# Replacements in a nanobody against a HicA family toxin

The target is an addiction module toxin of the HicA family, from the Terrabacteria group.

Target sequence: MLLTVVIQLNQLLKLSKLLYESISGKQLCKIVEQKGWVVRRITGSHHIYENPESEQILSIPVHRNQDLKIGTLKALMKIAQLSEEDLL

Starting nanobody, numbered sequentially along its chain: EVQLVESGGGLVQPGGSLRLSCTTSTSFGGFQEMGWYRQAPGKQRELVASIRSDGSTTYADSMKGRFTISRDNARNTVFLEMNNLTTEDTAVYYCNALREISPLTAKNYWGQGTQVTVSS

Folding the sequences together gives this model.
Amino acid sequence: MLLTVVIQLNQLLKLSKLLYESISGKQLCKIVEQKGWVVRRITGSHHIYENPESEQILSIPVHRNQDLKIGTLKALMKIAQLSEEDLL
Amino acid sequence: EVQLVESGGGLVQPGGSLRLSCTTSTSFGGFQEMGWYRQAPGKQRELVASIRSDGSTTYADSMKGRFTISRDNARNTVFLEMNNLTTEDTAVYYCNALREISPLTAKNYWGQGTQVTVSS
């Protein structure tokens, strides 16, 4: 019982951090690949993705392990139709 | 409304040549990249060649040396010269254009396709 509560609190903490913190472009690339996006090419720092189920092209900036600005992450998630849970 | 109109497809003998054309209703200044994709029956659509606004090009490895992409900005037309065609080149060829919407996304535009058939 006590261990289950600690695990649930840790999971809620991780979700709440994603409301205010970001992930790197590298991490986002791996996530979108798992959702069926395929890299079309890399142009400068941007990794360009296509998905047969989307009419849009997704352009993810990748700067080593730097986190995306939170506004950029949110915009990319909207384009890719990702939820915060998809980032866990 | 953006429209892409392909022409130049048809039936050709192995070893033959074709020139595909794609004309846009909007000047090329509105597109960051234009190109050609193809889809054979039962296969996924694949890149053949593309040309970017700065003039740089990309070719699929199997097309290098046989196919040439070029553009005529004044006529809003992109061309694909296809030489030494084989039966493996039989497919529907689609014109594609990318218009940037933001630094994070672009919109794909597709033509209806033109059939290329390589058969003896």
């Amino acid at each position: 019982m006590l261990l289950t509560v600690v695990i649930q609190l840790n999971q809620l903490l991780k979700l709440s951090k994603l409301l205010y913190e970001s992930i790197s472009g590298k991490q986002l690339c791996k996530i979108v690949e798992q959702k069926g996006w395929v890299v079309r090419r890399i142009t400068g720092s941007h990794h360009i993705y296509e998905n047969p189920e989307s009419e849009q092209i997704l352009s993810i900036p990748v700067h080593r392990n730097q986190d995306l600005k939170i506004g950029t992450l949110k915009a990319l998630m909207k384009i890719a139709q990702l939820s915060e849970e998809d980032l866990l | 409304e953006v429209q892409l109109v392909e022409s130049g497809g048809g039936l050709v003998q192995p070893g033959g040549s074709l020139r595909l054309s794609c004309t846009t209703s909007t000047s090329f200044g509105g597109f960051q990249e234009m190109g050609w994709y193809r889809q054979a029956p039962g296969k996924q659509r694949e890149l053949v060649a593309s040309i970017r606004s700065d003039g740089s090009t990309t070719y699929a490895d199997s097309m290098k040396g046989r196919f040439t992409i070029s553009r005529d900005n004044a006529r809003n037309t992109v061309f694909l010269e296809m030489n030494n065609l084989t039966t493996e080149d039989t497919a529907v060829y689609y014109c594609n254009a990318l218009r940037e919407i933001s630094p994070l996304t672009a919109k794909n535009y597709w033509g209806q396709g033109t059939q290329v058939t390589v058969s003896s």

All structures here are computed, and every statement about binding is a prediction from a modeled interface rather than a measurement.

## A to L at position 106, N to G at position 108

What happens when the binder's CDR3 takes A to L at position 106 and N to G at position 108? Predicted affinity decreases, so the starting design remains the running best.

In that design, A106 and N108 form backbone-to-backbone hydrogen bonds with the target's I57 and E55, respectively, and N108 also rests against I57. The variant cannot be placed reliably on the target. Glycine's flexibility may loosen this pairing, or leucine may crowd it.

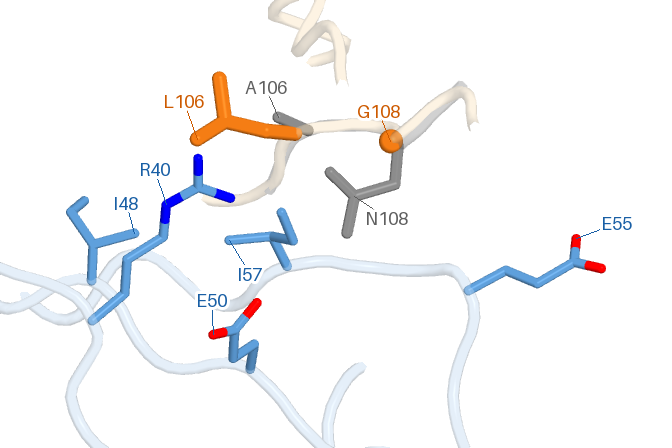
A106L and N108G near the target's R40, E50, E55 and I57, with old side chains gray, new ones orange and target residues blue. These views use one predicted model apiece and draw its polar contacts as dashes; the text counts only contacts that most of the models share.

## T to M at position 105

How does T to M at position 105, in CDR3, fare? Predicted affinity is about the same, and the running best stands.

T105 hydrogen-bonds to the backbone of the target's I57 and touches I79. Methionine lacks the hydroxyl and loses that bond, but lies against both Q56 and I79. Elsewhere, the binder's N108 gains a hydrogen bond to target E50, while its L98 leaves target R40. Gains and losses seem to cancel.

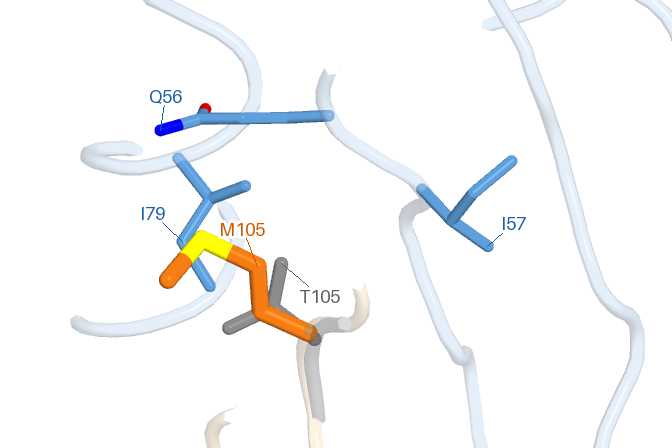
T105M with the target's Q56, I57 and I79.

## L to K at position 98

What does L to K at position 98, also in CDR3, do? It is expected to make little difference and is not kept.

Leucine sits against the target's R40 and I57. Lysine keeps the I57 contact and forms a salt bridge with E50, but the binder's Y37 and N96 lose their hydrogen bonds to R40. The new charge pair probably just offsets the disturbance around that arginine.

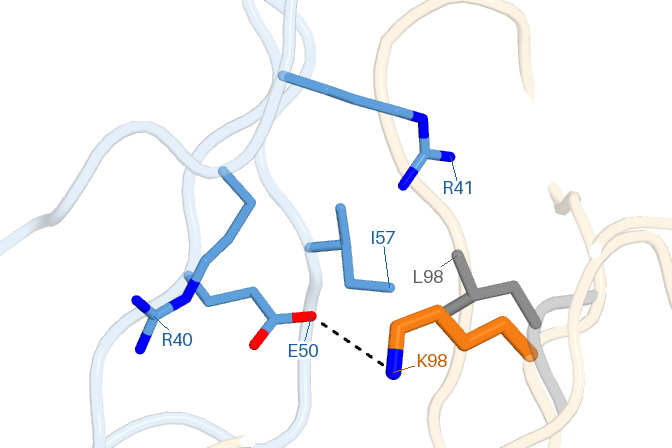
L98K with the target's R40, R41, E50 and I57.

## A to S at position 106, N to S at position 108

What about A to S at position 106 together with N to S at position 108? The pair is expected to enhance affinity, and this variant becomes the running best.

Both serines preserve the backbone bonds to the target's I57 and E55, and S108 still touches I57. Small polar side chains may suit this stretch of CDR3, but the unchanged contacts do not explain the gain or show which serine matters.

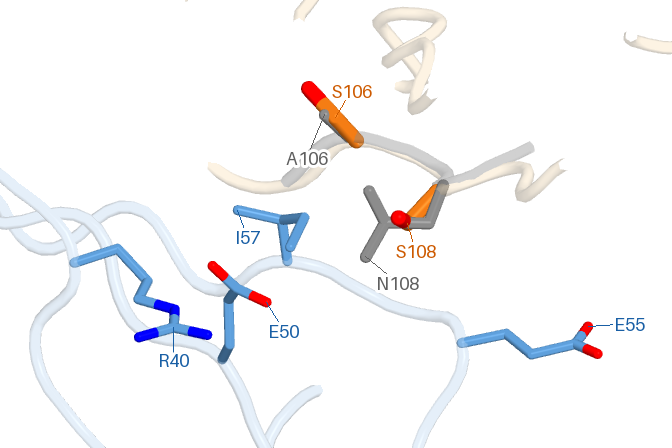
A106S and N108S with the target's R40, E50, E55 and I57.

## Q to E at position 32

How does the design respond to Q to E at position 32, in CDR1? Predicted affinity increases, and E32 joins the running best.

Glutamine has no consistent contact with the target, and glutamate only grazes its R41. Because the two side chains are similar in size, the likely benefit is the negative charge, which can attract an arginine without close contact.

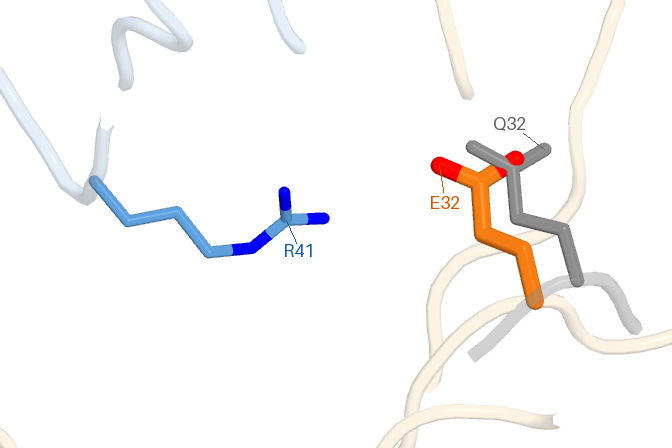
Q32E with the target's R41.

## R to L at position 52, E to R at position 100

What follows from R to L at position 52, in CDR2, plus E to R at position 100, in CDR3? Together they are expected to help, and both are carried forward.

The binder's R52 lay against the target's R41, positive charge beside positive charge. Leucine keeps the contact without the repulsion, and the binder's E32 now forms a salt bridge with R41. Yet R100 brings a new positive charge near R41, where E100 had no lasting contact. Relief at position 52 is a plausible explanation, though neither replacement is tested alone.

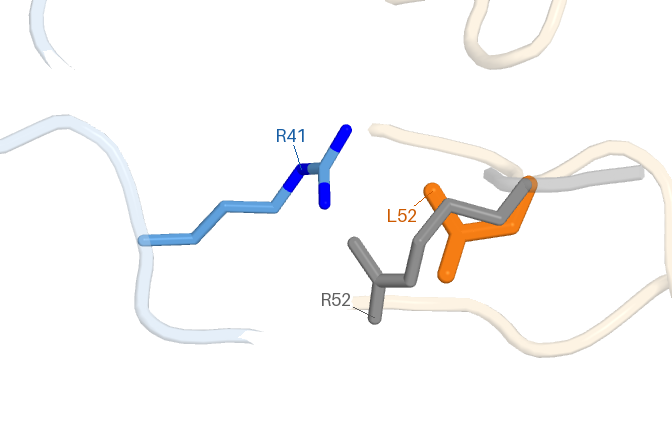
R52L with the target's R41.

## L to G at position 98, L to P at position 104

What is the effect of L to G at position 98 with L to P at position 104? Predicted affinity is far lower, and the running best keeps both CDR3 leucines.

L98 covers the target's R40 and I57, while L104 pairs its backbone with S59 and leans on the helix residues T72 and L76. No dependable bound structure emerges for the variant. Glycine removes a whole side chain and proline has no backbone NH to donate, so either could be responsible.

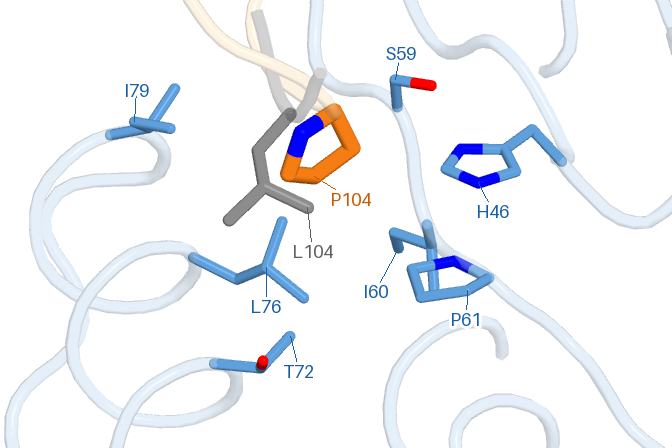
L104P, with the variant laid onto the earlier design's pose, near the target's S59, T72, L76 and I79.

## S to N at position 106, S to G at position 108

Where do S to N at position 106 and S to G at position 108 lead? They are expected to reduce affinity sharply, so the serines stay.

By now both serines touch the target's I57, besides making their backbone bonds to I57 and E55. The variant's placement is uncertain. Both variants with G108 fare poorly, which casts suspicion on glycine, but both also enlarge residue 106.

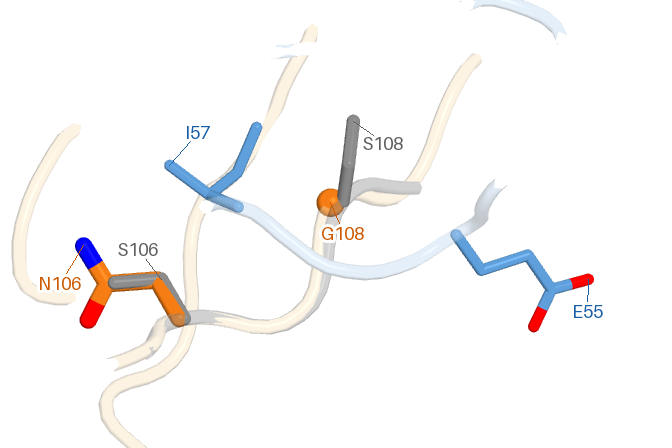
S106N and S108G with the target's E55 and I57.

## L to P at position 52, L to P at position 104

How do L to P at position 52 and L to P at position 104 play out? Predicted affinity decreases steeply, and neither is adopted.

The leucines contact separate parts of the target: L52 meets R41, and L104 meets S59, T72 and L76. With the prolines, the model finds no convincing way to dock. P104 again accompanies a large loss, consistent with broken backbone pairing, although P52 could also distort CDR2.

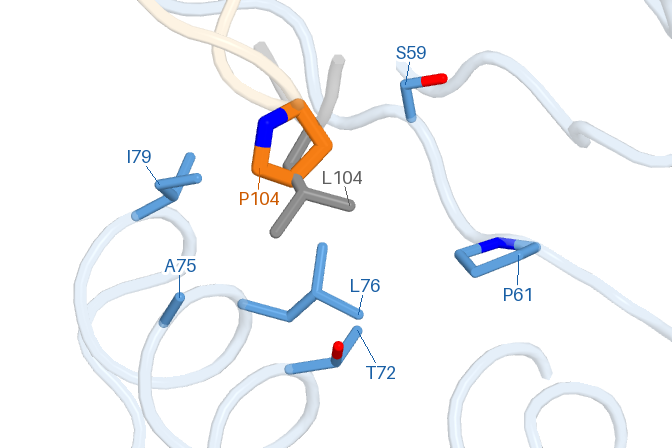
L104P, with the variant laid onto the earlier design's pose, beside the target's S59, P61, T72 and L76.

## L to W at position 98

What comes of L to W at position 98 alone? It is expected to hurt badly, leaving the running best unchanged.

Leucine fits against the target's R40 and I57, whereas the tryptophan variant has no trustworthy bound position. Since slender, flexible lysine was tolerated here, the broad, rigid ring is probably too bulky.

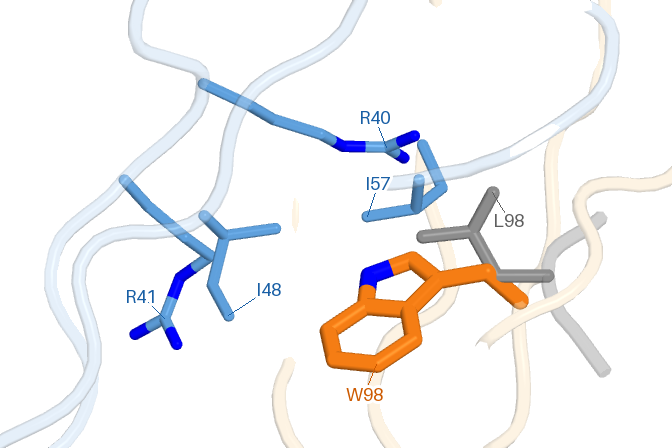
L98W with the target's R40, R41, I48 and I57.

## E to D at position 33, L to Q at position 98

How does E to D at position 33, in CDR1, combine with L to Q at position 98? Predicted affinity is lower, so E33 and L98 are retained.

E33 forms salt bridges with the target's R40 and R41, but the shorter aspartate reaches only R41. Q98 touches I57 but no longer R40. The binder's Y37 also loses R40, and its E32 loses the bridge to R41. A looser hold on the arginines is the likely cost, with the blame impossible to divide.

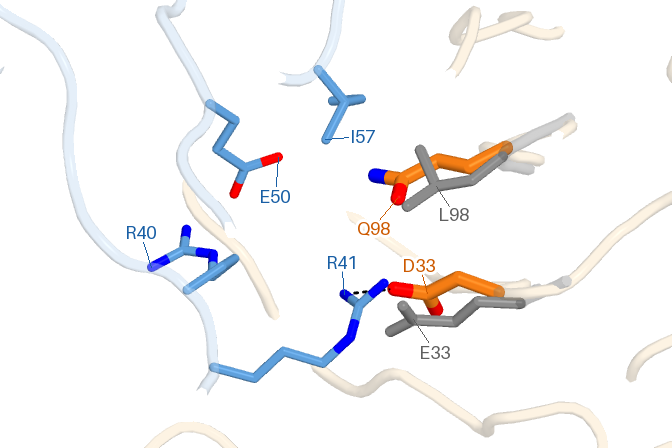
E33D and L98Q with the target's R40, R41, E50 and I57.

## F to L at position 31

What does F to L at position 31, in CDR1, bring? Predicted affinity is higher, making this variant the running best.

Neither side chain touches the target consistently, so contacts offer no explanation. The smaller residue might influence how the loop presents the neighboring E32 and E33, but that is conjecture.

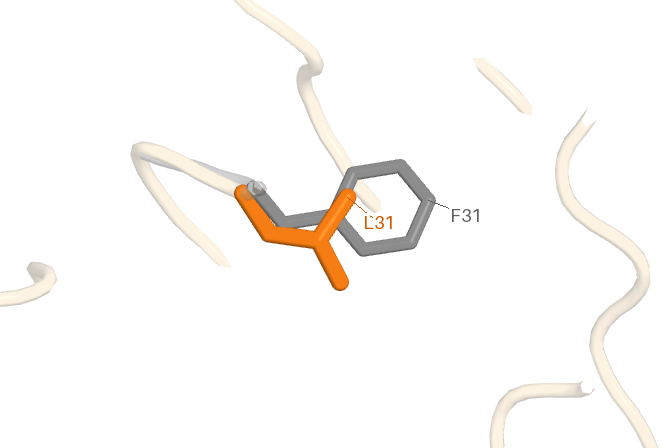
F31L, with no target residue close enough to be drawn.

## R to K at position 99, T to S at position 105

What happens in CDR3 with R to K at position 99 and T to S at position 105? The pair is expected to hurt and is set aside.

Position 99 stays clear of the target with either residue. S105 still touches the target's I79, but hydrogen-bonds to Q56 instead of the I57 backbone, and the binder's P103 loses its backbone bond to S59. Threonine's methyl group may help orient the loop, though K99 could contribute indirectly.

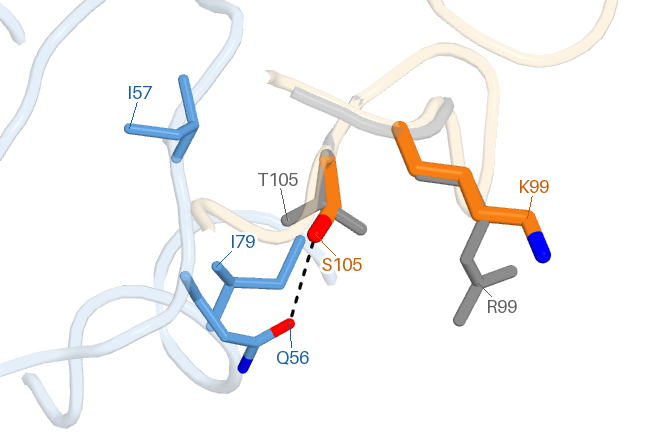
R99K and T105S with the target's Q56, I57 and I79.

## L to Y at position 52

How does L to Y at position 52 compare? Predicted affinity decreases, and leucine remains.

Tyrosine lies against the target's R41, as leucine does. However, the binder's E33 stops packing against R41 and its Y37 loses the hydrogen bond to target E50. The ring may unsettle its neighbors, at a cost that outweighs the binder's R100 no longer sitting near R41.

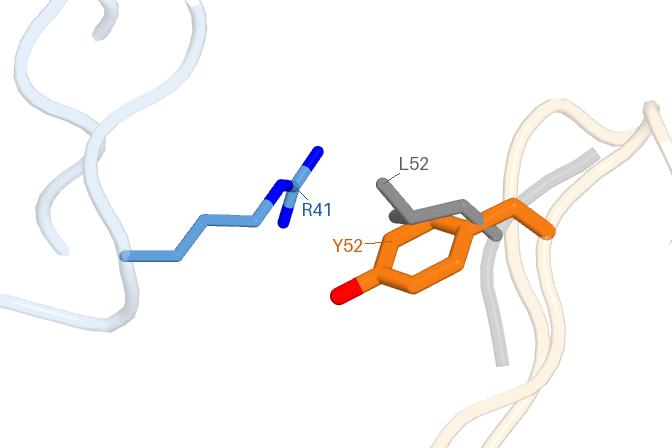
L52Y with the target's R41.

## L to E at position 52

And what of L to E at position 52? It is expected to reduce affinity, so the running best holds.

Glutamate trades leucine's packing on the target's R41 for a salt bridge, which by itself does not explain a loss. The binder's E32 and E33 already engage R41, so another acid may add little while crowding negative charges together and paying to shed water.

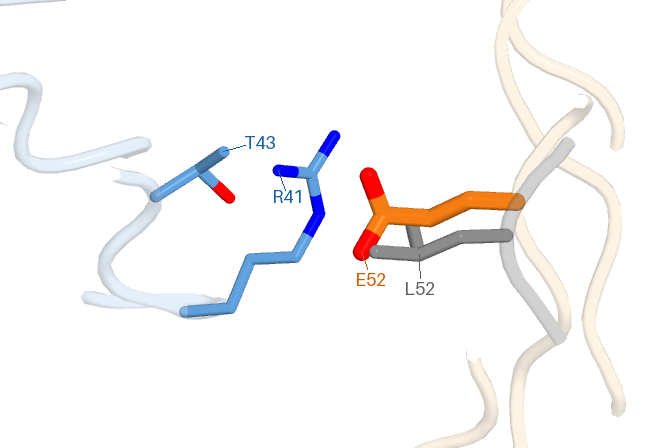
L52E with the target's R41 and T43.

## N to F at position 96, R to K at position 100

What results from the CDR3 replacements N to F at position 96 and R to K at position 100? Predicted affinity is lower, and neither is carried forward.

N96 hydrogen-bonds to the target's R40, whereas phenylalanine only presses against it. K100 makes no stable contact, removing a like-charge encounter with R41, and the binder's S108 gains a bond to the target's E55 backbone. However, the binder's E33 and L52 stop packing on R41, and its L98 on R40. The ring may disrupt this cluster, but its effect is not isolated.

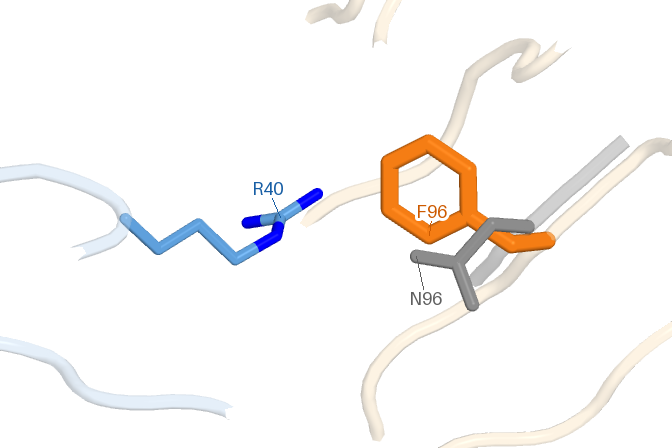
N96F with the target's R40.

## The final design

The best design overall carries F31L, Q32E, R52L, E100R, A106S and N108S. Its predicted affinity is far higher than that of the start, with moderate confidence in the modeled interface.

Final sequence: EVQLVESGGGLVQPGGSLRLSCTTSTSFGGLEEMGWYRQAPGKQRELVASILSDGSTTYADSMKGRFTISRDNARNTVFLEMNNLTTEDTAVYYCNALRRISPLTSKSYWGQGTQVTVSS

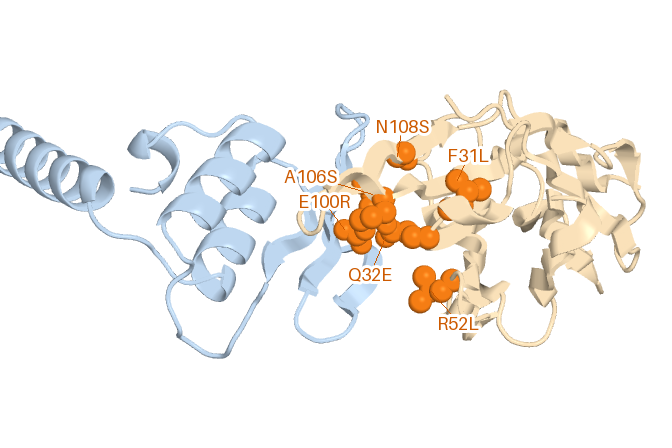
The whole final complex, with the target pale blue, the binder pale orange and side chains that differ from the start as orange spheres.

## What this target wants from a binder

Around the target's R40 and R41, the predictions favor glutamates at binder positions 32 and 33, hydrogen-bonding partners at 96 and framework position 37, and leucines at 52 and 98. The binder's Y37 also bonds to target E50.

Along the target's E55, I57 and S59, they favor a CDR3 that pairs backbone to backbone, with serines at 106 and 108. The binder's L104 and T105 add contact with the helix at T72, L76 and I79, and its K107 forms a salt bridge with E55. Leucine at 31 is favored for reasons the contacts do not reveal.

The predictions disfavor tryptophan at 98 and tyrosine or glutamate at 52. Proline at 104, glycine at 108 and phenylalanine at 96 are suspect too, although each appears only in paired replacements. A new salt bridge is not enough to raise predicted affinity if it costs the packing and hydrogen bonds already in place.